A nanobody meets flavin reductase: reading the chemistry of a mixed-charge site

Some binding sites offer one big greasy patch. This one, on a flavin reductase from Spirochaetota, does not. Its surface is a patchwork: a tight loop of prolines and glycines, a helix lined with small and polar side chains, a few exposed aromatics, and positive and negative charges sitting close together. A binder has to cover the small residues snugly while putting the right charge, or a good hydrogen-bonding group, in front of each charged one. The binder here is a nanobody, a single antibody domain that reaches its target mainly through three loops, CDR1, CDR2 and CDR3.

All structures and outcomes described here are computed, not measured at the bench.

Target, flavin reductase: MSNITKDQLNRAVFEILNVMPGPGLLMLTGSDAEKENLITIGWLQFGIVWGEPTVNVFVRQSRYSYELLQKYDEFTINLLPVPTFNDVLSKCASSSGSYTNKFKDTNLTKVKSKIVNCSSIQEASMVLECKIIFKHDVSINELSDIIVNKFYTDGDYHQIITAKIINIKEK
Starting nanobody: QVQLVESGGGLVQAGGSLRLSCAASGSIDGADFVGWYRQAPGKQRELVAAIYNMDYLVYADSVKGRFTLSRDNAKNTVYLQMNSLKPEDTAVYYCNVGRSRDYWGQGTQVTVSS

Folding the sequences together gives this model.
């Protein structure tokens, strides 16, 4: 059905890492039959792990999407054209306290994904459809003092989520 | 608990300059983003400028070339230098720092007269 090619993977790596200094990407979590949420992610890694093309994403445990990621094992990564969507990316990076209004507030269009059961964003120039294969809650004992002091002075550690990339949609 | 205190707002004539400051009570080094929003009467709050990873800077199109965002991590302070001000820049300006949660200042009024 869908094998991603080496060329598709290489283009995804190039295009996505180009926006990871900022303003980042939209991750859509949940299920199109129930509840979905958007967050902007600013940290991402690509790799080949357990024989699969993968992404690692980092989600703070305080975020609503963290709760969805414990319940559902699929998500999409949506690359929006910049600078056109910088305001959208900023809105989705802010507090998790406004879960129900992110799609309304951003005027983004959900569309059905090809393989995964969570939605994709129509306005994206590239979509990764991802299936979670590993999760790890980072703890203070695993971090150097420099990282704790810089990123975690008030706690709220990230979960590292490794997902295999099962489809790439390009416009 | 990070408290943000804005200063530097006020009344200025078109073409003038203002420098906004935002003093944070805690470290801003390692924030997910640091920046400024503004809200004009009857409008939604909009991003003005932000610093992301690797000191990557983003500006709203309406302010590019006129506004400069910077920060001093040692003083936990964020600055917005606003040059060539226009009446359309009139708004309440809010400092915003995202860490484990979003922190917002109470806002500072900027009024640009024609």
């Amino acid at each position: 059905m869908s094998n991603i090619t080496k060329d598709q993977l290489n283009r995804a790596v190039f295009e996505i890492l180009n926006v990871m200094p900022g303003p980042g990407l939209l991750m859509l979590t949940g299920s199109d039959a129930e509840k979905e949420n958007l967050i902007t992610i600013g940290w991402l890694q690509f790799g080949i792990v357990w024989g699969e093309p993968t992404v690692n994403v980092f989600v703070r445990q305080s975020r609503y999407s963290y709760e969805l990621l414990q319940k559902y094992d699929e998500f999409t990564i949506n690359l929006l054209p910049v600078p056109t969507f910088n305001d959208v990316l900023s809105k989705c990076a802010s507090s998790s306290g406004s879960y129900t209004n992110k799609f309304k507030d951003t005027n983004l269009t959900k569309v059905k994904s090809k393989i995964v059961n969570c939605s994709s964003i129509q306005e994206a120039s590239m979509v990764l459809e991802c299936k979670i294969i590993f999760k790890h809650d980072v703890s203070i004992n695993e971090l150097s003092d420099i990282i704790v002091n810089k990123f975690y002075t008030d706690g709220d550690y990230h979960q590292i989520i490794t997902a295999k990339i099962i489809n790439i949609k390009e416009k | 608990q990070v408290q943000l205190v804005e200063s530097g707002g006020g009344l200025v004539q078109a073409g003038g300059s203002l420098r906004l400051s935002c003093a944070a009570s805690g470290s801003i080094d390692g924030a997910d983003f640091v920046g400024w929003y503004r809200q004009a009467p009857g409008k939604q709050r909009e991003l003005v400028a932000a610093i992301y990873n690797m000191d990557y800077l983003v500006y709203a199109d309406s302010v590019k070339g006129r506004f400069t965002l910077s920060r001093d991590n040692a003083k936990n302070t964020v600055y917005l230098q606003m040059n060539s001000l226009k009446p359309e820049d009139t708004a309440v300006y809010y400092c915003n720092v995202g860490r484990s949660r979003d922190y917002w200042g109470q806002g500072t009024q900027v009024t640009v007269s024609s």

Residues are numbered sequentially along each chain, not by an antibody scheme. In the starting model, the binder's CDR1 faces the target's Lys150, Arg60, Arg63 and Ala93. CDR2 lies along the Pro21 to Pro23 loop, and CDR3 runs past Ser62, Ser95 and Thr153. Each mutant below is compared with the parent sequence, meaning the best design so far.

Q: What happens with D29E and Y56N? Binder Asp29 in CDR1 forms a salt bridge with the target's Lys150, and binder Tyr56 in CDR2 lies against Pro21 and Gly22.

A: The mutant is a poorer predicted binder, so the parent sequence stays. Glu29 keeps the salt bridge, but Asn56 touches only Gly22. The pose shifts, and binder Tyr37 loses its hydrogen bond to Ser90. The smaller Asn probably covers less of the loop, though the two edits were not separated.

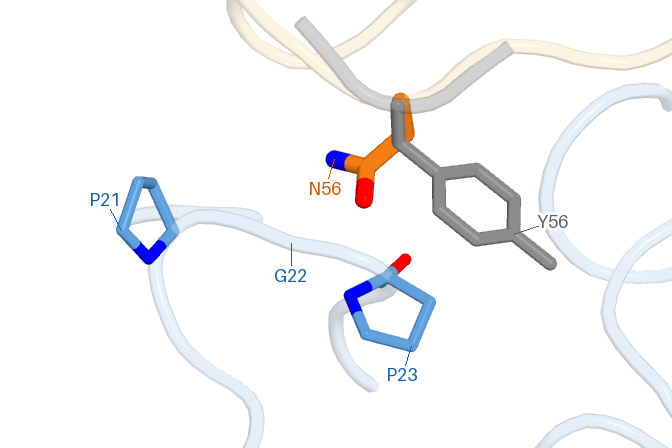
Close-up of Y56N with the old binder laid onto the new pose, old side chain gray, new one orange, and the target's Pro21, Gly22 and Pro23 blue. These views use one predicted model apiece and draw its polar contacts as dashes; the discussion ignores those that don't recur across predictions.

Q: Can four edits, G30Y, F33I, Y56S and Y103R, recast the surface? In the binder, Gly30 makes slight contact with the target's Lys150 and Phe151, Phe33 covers Ala93, Tyr56 covers Pro21 and Gly22, and Tyr103 brushes Asp154.

A: Together they are predicted to be strongly deleterious, and the parent sequence is kept. The mutant has no reliable predicted placement, so its new contacts cannot be read. Three aromatic rings are lost at once, which may cost surface coverage, but no single edit can be blamed.

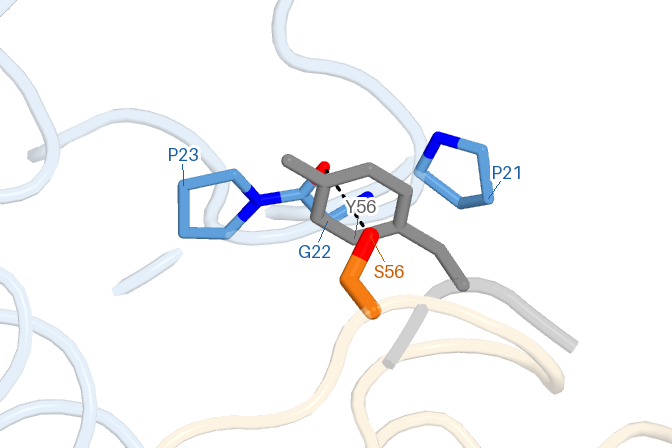
Close-up of Y56S, with the target's Pro21, Gly22 and Pro23.

Q: Would bulkier loops fill the site? The edits are N53W, M54L, Y56W and S100Y. Binder Asn53 hydrogen-bonds to the target's Trp43 and to the backbone of Met20 and Gly42, and pairs backbone to backbone with Pro21. Met54 and Tyr56 cover the same loop, while Ser100 touches Asp156 and hydrogen-bonds to Asp154.

A: This mutant is a far poorer predicted binder, and the parent sequence is unchanged. Its position on the target is too uncertain to interpret. Three larger aromatic side chains may simply be too big for the space, but the edits came as a group.

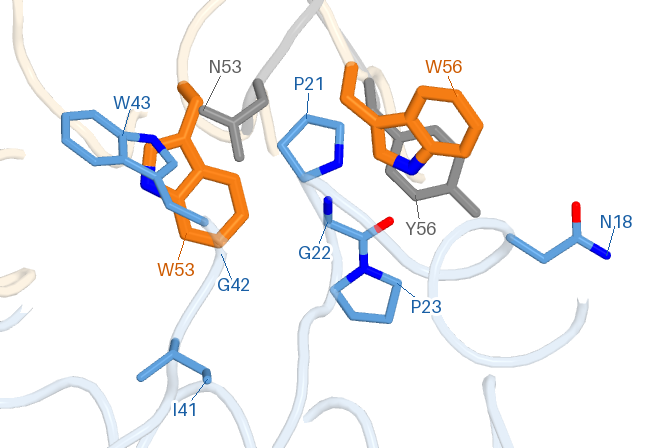
Close-up of N53W and Y56W, with the target's Asn18, Pro21, Gly22, Pro23, Ile41, Gly42 and Trp43.

Q: What do V58H and G98L do? Binder Val58, in CDR2, rests on the target's Asn86. Binder Gly98, in CDR3, has no steady contact.

A: The pair is predicted to be advantageous, and both edits carry forward. His58 now touches Asn86, Asp87 and Ser90 and hydrogen-bonds to Asp87, while Leu98 reaches Arg63 and Ser95. The pose also shifts, with binder Tyr37 trading its hydrogen bond to Ser90 for one to Ser94. A likely contributor is that His, unlike Val, can offer the acidic Asp87 a polar partner.

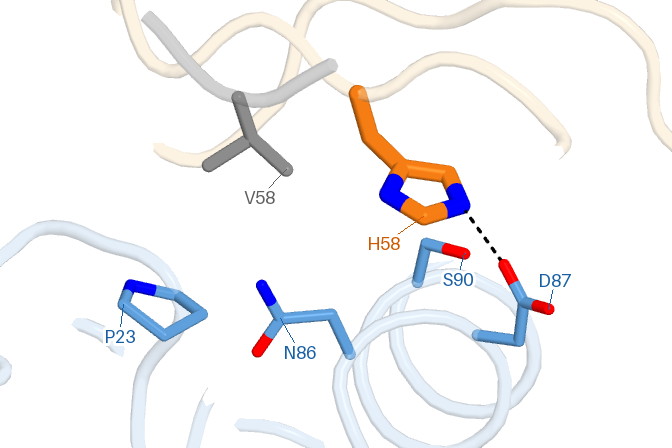
Close-up of V58H, with the target's Pro23, Asn86, Asp87 and Ser90.

Q: How does the new parent sequence respond to G30D, Y52R, M54Y and D102S? In the binder, Gly30 only grazes the target's Arg60, Lys150 and Phe151. Tyr52 covers Pro23, Ser90 and Ala93, Met54 touches Lys150 and Phe151, and Asp102 hydrogen-bonds to Ser95.

A: The mutant is a better predicted binder, and all four edits carry forward. Asp30 hydrogen-bonds to Thr153, side chain and backbone. Arg52 keeps its predecessor's contacts and adds Leu89, with hydrogen bonds to Asn86 and Ser90. Tyr54 meets Trp43 and Phe151 and hydrogen-bonds to Arg60, while Ser102 bonds to the backbone of Ser94. Binder Ser100 loses its contacts with Asp154 and Asp156. The gain plausibly reflects more polar partners overall; its split among the edits is unknown.

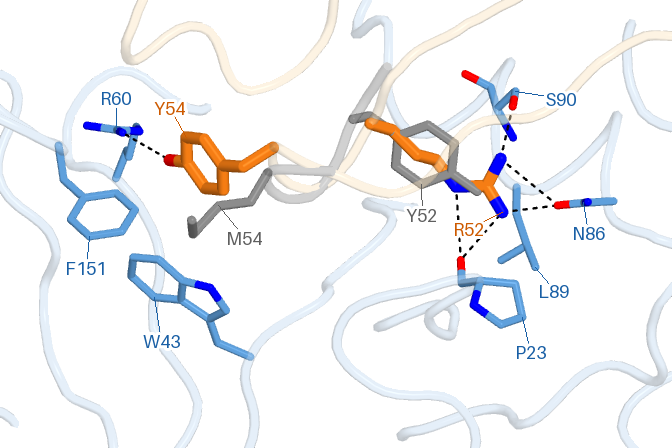
Close-up of Y52R and M54Y, with the target's Pro23, Trp43, Arg60, Asn86, Leu89, Ser90 and Phe151.

Q: Can CDR2 manage with smaller side chains, through R52T and Y56S? Binder Arg52 spans the target's Pro23, Leu89, Ser90 and Ala93 and hydrogen-bonds to Asn86 and Ser90. Binder Tyr56 touches Gly22 and Pro23 and hydrogen-bonds to Asn86.

A: The change is predicted to be severely damaging, so the parent sequence remains. No dependable pose emerges. Both replacements are much shorter, and probably cannot reach as much of the target, but which loss matters more is unresolved.

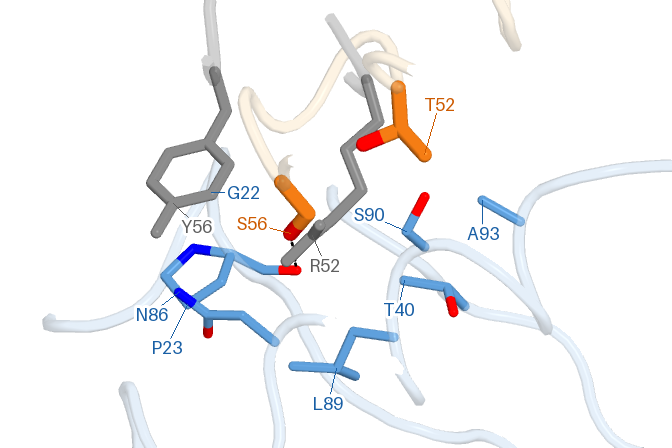
Close-up of R52T and Y56S, with the target's Gly22, Pro23, Thr40, Asn86, Leu89, Ser90 and Ala93.

Q: What about N53T with H58V? Binder Asn53 touches the target's Pro21 and Gly42 and hydrogen-bonds to the backbone of Pro21. Binder His58 hydrogen-bonds to Asp87 and Ser90.

A: A far poorer predicted binder results, and the parent sequence holds. The mutant's contacts cannot be trusted enough to describe. Val58 cannot supply the side-chain hydrogen bonds that His58 makes, which may contribute, though N53T changed alongside it.

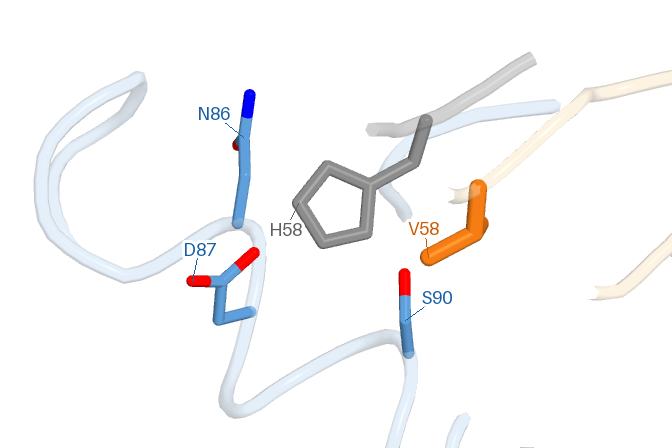
Close-up of H58V, with the target's Asn86, Asp87 and Ser90.

Q: Do R52I, N53R, L98R and S102E work together? Binder Arg52 and Asn53 hold the contacts just described. Binder Leu98 sits on the target's Arg63, and binder Ser102 hydrogen-bonds to the backbone of Ser94.

A: As a set they are predicted to be highly deleterious; the parent sequence stays. Ile52 keeps only Pro23 and Ser90. Arg53 gains Gly22, Ile41 and a hydrogen bond to the backbone of Thr40, and Arg98 finds several partners from Ala93 to Ser96. Glu102 touches Ser95. Yet Arg98 also places a positive charge near the positive Arg63, a plausible penalty, and binder Asp30 loses its hydrogen bonds to Thr153.

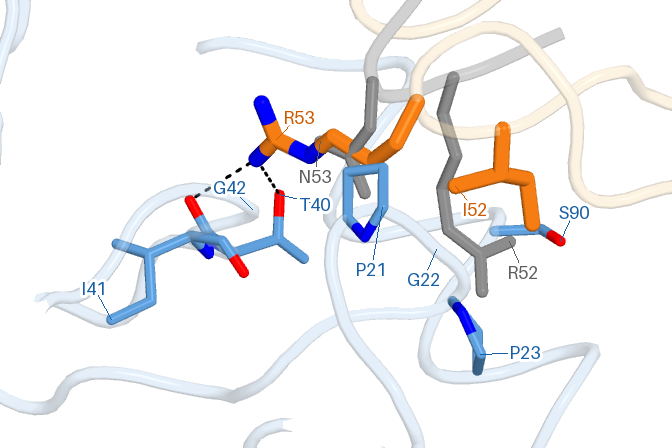
Close-up of N53R and R52I, with the target's Pro21, Gly22, Pro23, Thr40, Ile41, Gly42 and Ser90.

Q: Does R52I behave differently when paired with H58N? Binder Arg52 brings hydrogen bonds to the target's Asn86, Ser90 and Pro23 backbone, and binder His58 brings them to Asp87 and Ser90.

A: This pair is predicted to be neutral, with no gain to carry forward, so the parent sequence keeps Arg52 and His58. Ile52 still covers Pro23, Ser90 and Ala93 but makes no hydrogen bonds. Asn58 keeps both of His58's. Retaining that polar link to Asp87 may help explain why the pair is tolerated.

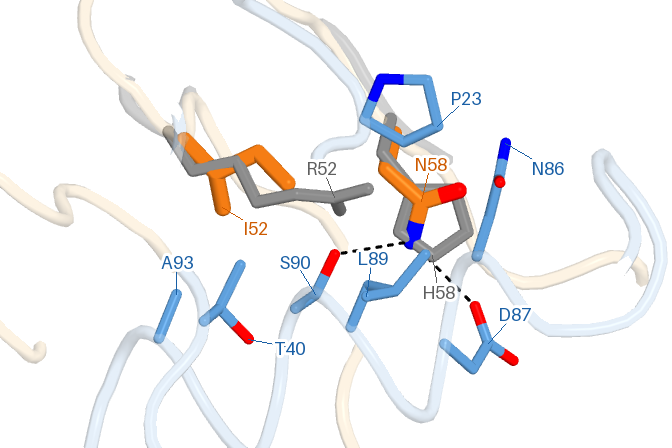
Close-up of R52I and H58N, with the target's Pro23, Thr40, Asn86, Asp87, Leu89, Ser90 and Ala93.

Q: Can other hydrophobic side chains serve, as in Y56M and L98F? Binder Tyr56 contacts the target's Gly22 and Pro23 and hydrogen-bonds to Asn86, while binder Leu98 lies on Arg63.

A: The mutant is predicted to bind far more poorly, and the parent sequence is retained. The complex is not placed with confidence. Met lacks the hydroxyl of Tyr and cannot replace its hydrogen bond to Asn86, one possible factor; the share due to L98F is unknown.

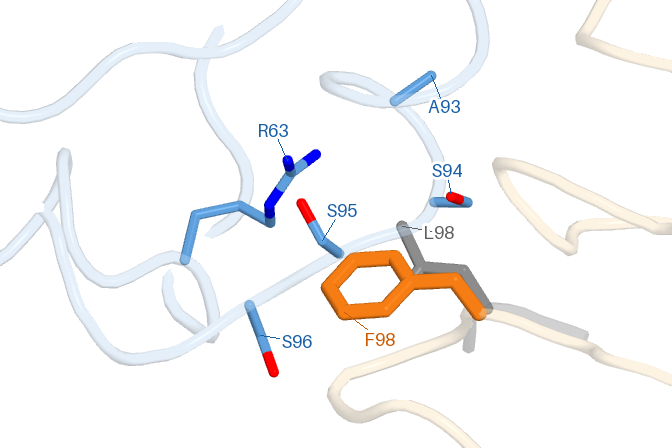
Close-up of L98F, with the target's Arg63, Ala93, Ser94, Ser95 and Ser96.

Q: What follows from D29E, F33R, N53D and L98I? Binder Asp29 is now only lightly in touch with the target's Lys150. Phe33 covers Ser90, Ala93 and Ser94, Asn53 holds Pro21 and Gly42, and Leu98 sits on Arg63.

A: These edits are jointly predicted to be very damaging, leaving the parent sequence in place. Again there is no firm pose to inspect. Swapping the Phe33 ring for a charged side chain over small residues is a likely problem, but three other edits changed with it.

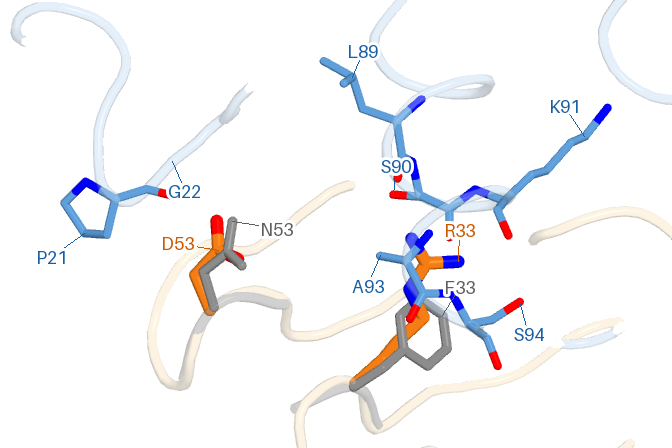
Close-up of N53D and F33R, with the variant laid onto the earlier design's pose and the target's Pro21, Gly22, Leu89, Ser90, Lys91, Ala93 and Ser94.

Q: Are the binder's two aromatics replaceable by F33L and Y54K? Phe33 covers the target's Ser90, Ala93 and Ser94. Tyr54 touches Trp43 and Phe151 and hydrogen-bonds to Arg60.

A: The result is a far poorer predicted binder, and neither edit is kept. Where the mutant would sit is unclear. Lys54 would bring a positive charge towards the positive Arg60, which may be unfavorable, and both edits remove a ring.

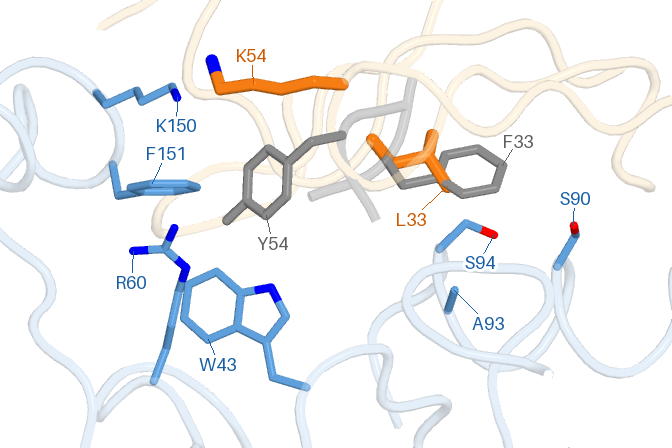
Close-up of F33L and Y54K, with the target's Trp43, Arg60, Ser90, Ala93, Ser94, Lys150 and Phe151.

Q: How do D30N, R52S, Y56V and R99K fare? Binder Asp30 touches the target's Phe151 and hydrogen-bonds to Thr153. Arg52 and Tyr56 share Pro23 and Asn86, and Arg99 forms a salt bridge with Asp154 and hydrogen-bonds to Thr153.

A: Predicted to be strongly deleterious, the set is dropped and the parent sequence continues. The interface cannot be modelled with confidence. Ser52 and Val56 are smaller than what they replace and probably cover less; Lys99 keeps its positive charge, so charge alone does not explain the result.

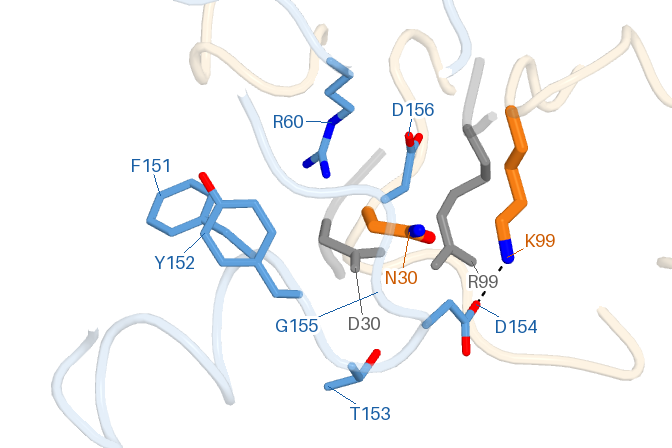
Close-up of D30N and R99K, with the target's Arg60, Phe151, Tyr152, Thr153, Asp154, Gly155 and Asp156.

Q: What if N53R is combined with Y54F? Binder Asn53 hydrogen-bonds to the backbone of the target's Pro21. Binder Tyr54 meets Trp43 and Phe151 and hydrogen-bonds to Arg60.

A: The double mutant is a much poorer predicted binder, and the parent sequence stands. It yields no settled arrangement. Phe54 keeps the ring but lacks the hydroxyl, so it cannot replace the hydrogen bond to Arg60. That may matter, but N53R could be equally responsible.

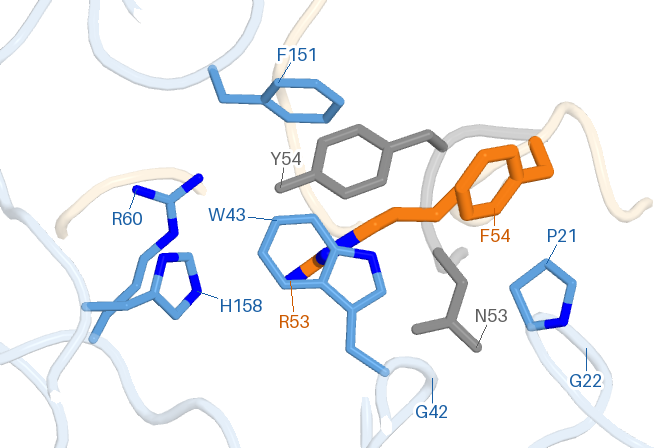
Close-up of N53R and Y54F, with the target's Pro21, Gly22, Gly42, Trp43, Arg60, Phe151 and His158.

Q: Can S27Y add contact at the edge while F33H alters the center? Binder Ser27 only skims the target's Thr153, and binder Phe33 covers Ser90, Ala93 and Ser94.

A: Predicted to be severely damaging, this pair is not adopted. Tyr27 does gain Thr153 and a hydrogen bond to the backbone of Asn149. His33 keeps Ala93 and Ser94 but gives up Ser90, and binder Arg52 loses its packing against Pro23. The more polar ring may suit the small residues less well, but these modest changes do not fully explain so large a drop.

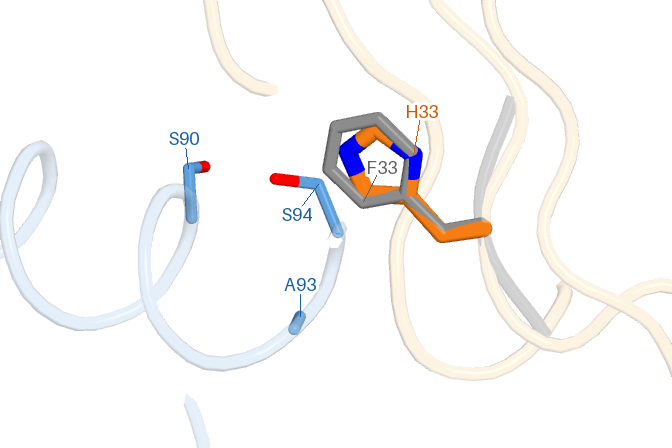
Close-up of F33H, with the target's Ser90, Ala93 and Ser94.

Q: How do R52V and H58D compare? Binder Arg52 spans the target's Pro23 to Ala93 and hydrogen-bonds to Asn86. Binder His58 hydrogen-bonds to Asp87 and Ser90.

A: The mutant is a far poorer predicted binder, so the parent sequence is unchanged. Val52 is left with faint contact at Ser90 and Ala93. Asp58 keeps Ser90 but loses both Asn86 and Asp87. Two acids facing each other would tend to repel, a likely contributor alongside the shrunken contact at position 52.

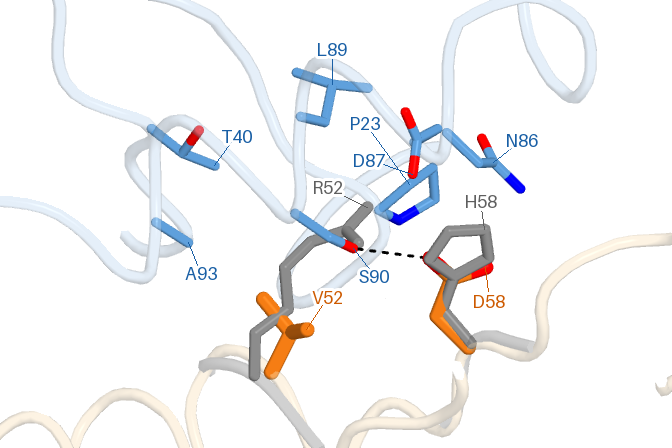
Close-up of R52V and H58D, with the target's Pro23, Thr40, Asn86, Asp87, Leu89, Ser90 and Ala93.

Q: Does a full positive charge suit position 58? H58K tests it together with N96S. Binder His58 hydrogen-bonds to the target's Asp87 and Ser90, and binder Asn96 lightly meets Ser94.

A: The pair is predicted to be highly damaging, and the parent sequence persists. No trustworthy pose is available. Lys should be attracted to Asp87, so simple charge matching does not account for the loss, and the contacts offer no explanation.

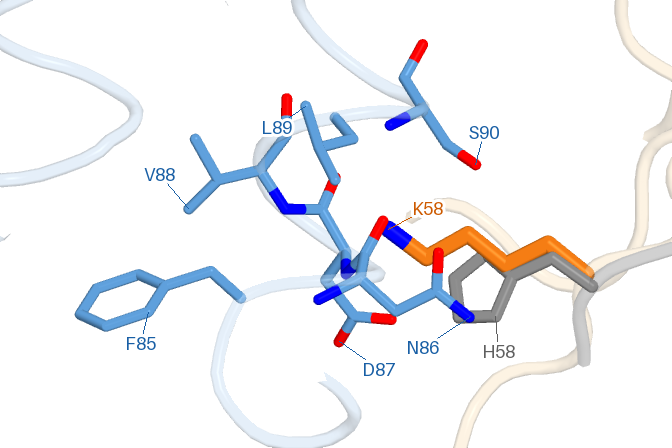
Close-up of H58K, with the variant laid onto the earlier design's pose and the target's Phe85, Asn86, Asp87, Val88, Leu89 and Ser90.

Q: What do D29N, N53H, N96S and R99Y change? Binder Asp29 and Asn96 have only light contacts, with the target's Lys150 and Ser94. Asn53 holds Pro21 and Gly42, and Arg99 pairs with Asp154 and Thr153.

A: Together they make a far poorer predicted binder, and none is carried forward. Asn29 and Ser96 still touch lightly, but His53 has no steady contact. Tyr99 keeps only the hydrogen bond from its own backbone to Arg63. Losing Arg99's positive charge opposite Asp154 is a plausible cost, especially as binder Asp30 now sits near that same acid.

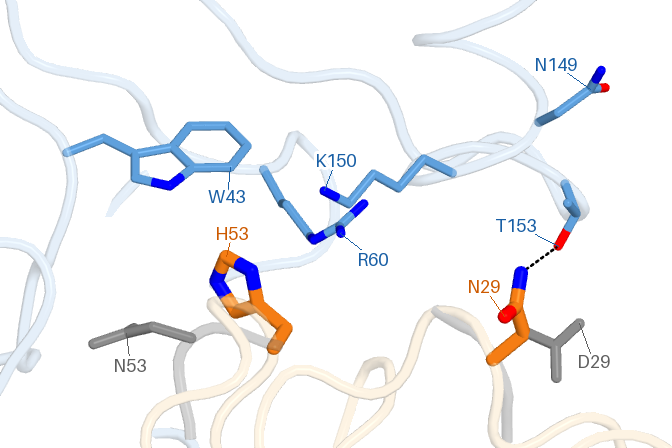
Close-up of N53H and D29N, with the old binder laid onto the new pose and the target's Trp43, Arg60, Asn149, Lys150 and Thr153.

The best design is therefore the parent sequence carrying V58H, G98L, G30D, Y52R, M54Y and D102S. It is a far better predicted binder than the starting nanobody, and its modelled interface is confident.

Final nanobody: QVQLVESGGGLVQAGGSLRLSCAASGSIDDADFVGWYRQAPGKQRELVAAIRNYDYLHYADSVKGRFTLSRDNAKNTVYLQMNSLKPEDTAVYYCNVLRSRSYWGQGTQVTVSS

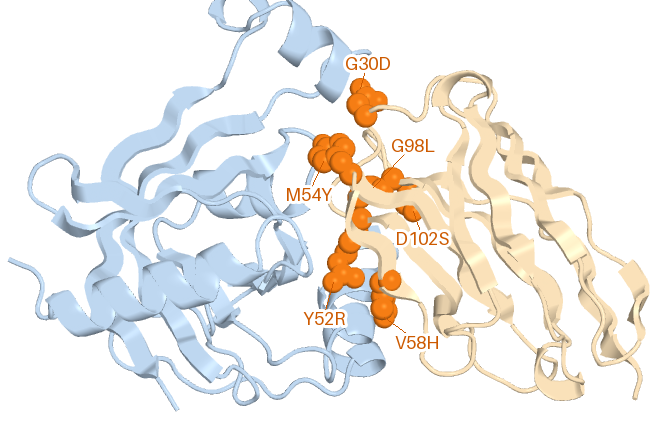
The whole final complex, target pale blue and binder pale orange, with the side chains that differ from the start as orange spheres.

What does this target want from a binder? The predictions favor a CDR2 rich in specific polar contacts. Position 58 needs a polar side chain that can hydrogen-bond to the target's Asp87: His is favored and Asn looks tolerated, while Val, Asp and Lys appear only in losing pairs. Position 52 favors the long reach of Arg, though Ile was neutral beside H58N. Asn53 and Tyr56 look hard to replace, since every substitution tried at either one came in a losing mutant, always with other edits.

Around them, the predictions favor Phe33 over the small residues Ser90, Ala93 and Ser94, and Tyr54 beside Trp43, Phe151 and Arg60. In CDR1, Asp30 suits Thr153, and Asp32, never edited, forms a salt bridge with Arg60 and Arg63. In CDR3, Arg99 answers Asp154, Leu98 covers Arg63, and Ser102 reaches the backbone of Ser94.

What to avoid is mostly plain chemistry: an acid facing Asp87, extra positive charge near Arg60 or Arg63, and small side chains where Tyr56 covers the Pro-Gly loop. Because the edits always came in groups, these are leanings rather than isolated effects, and the loss with H58K is a reminder that matching charges is not enough by itself.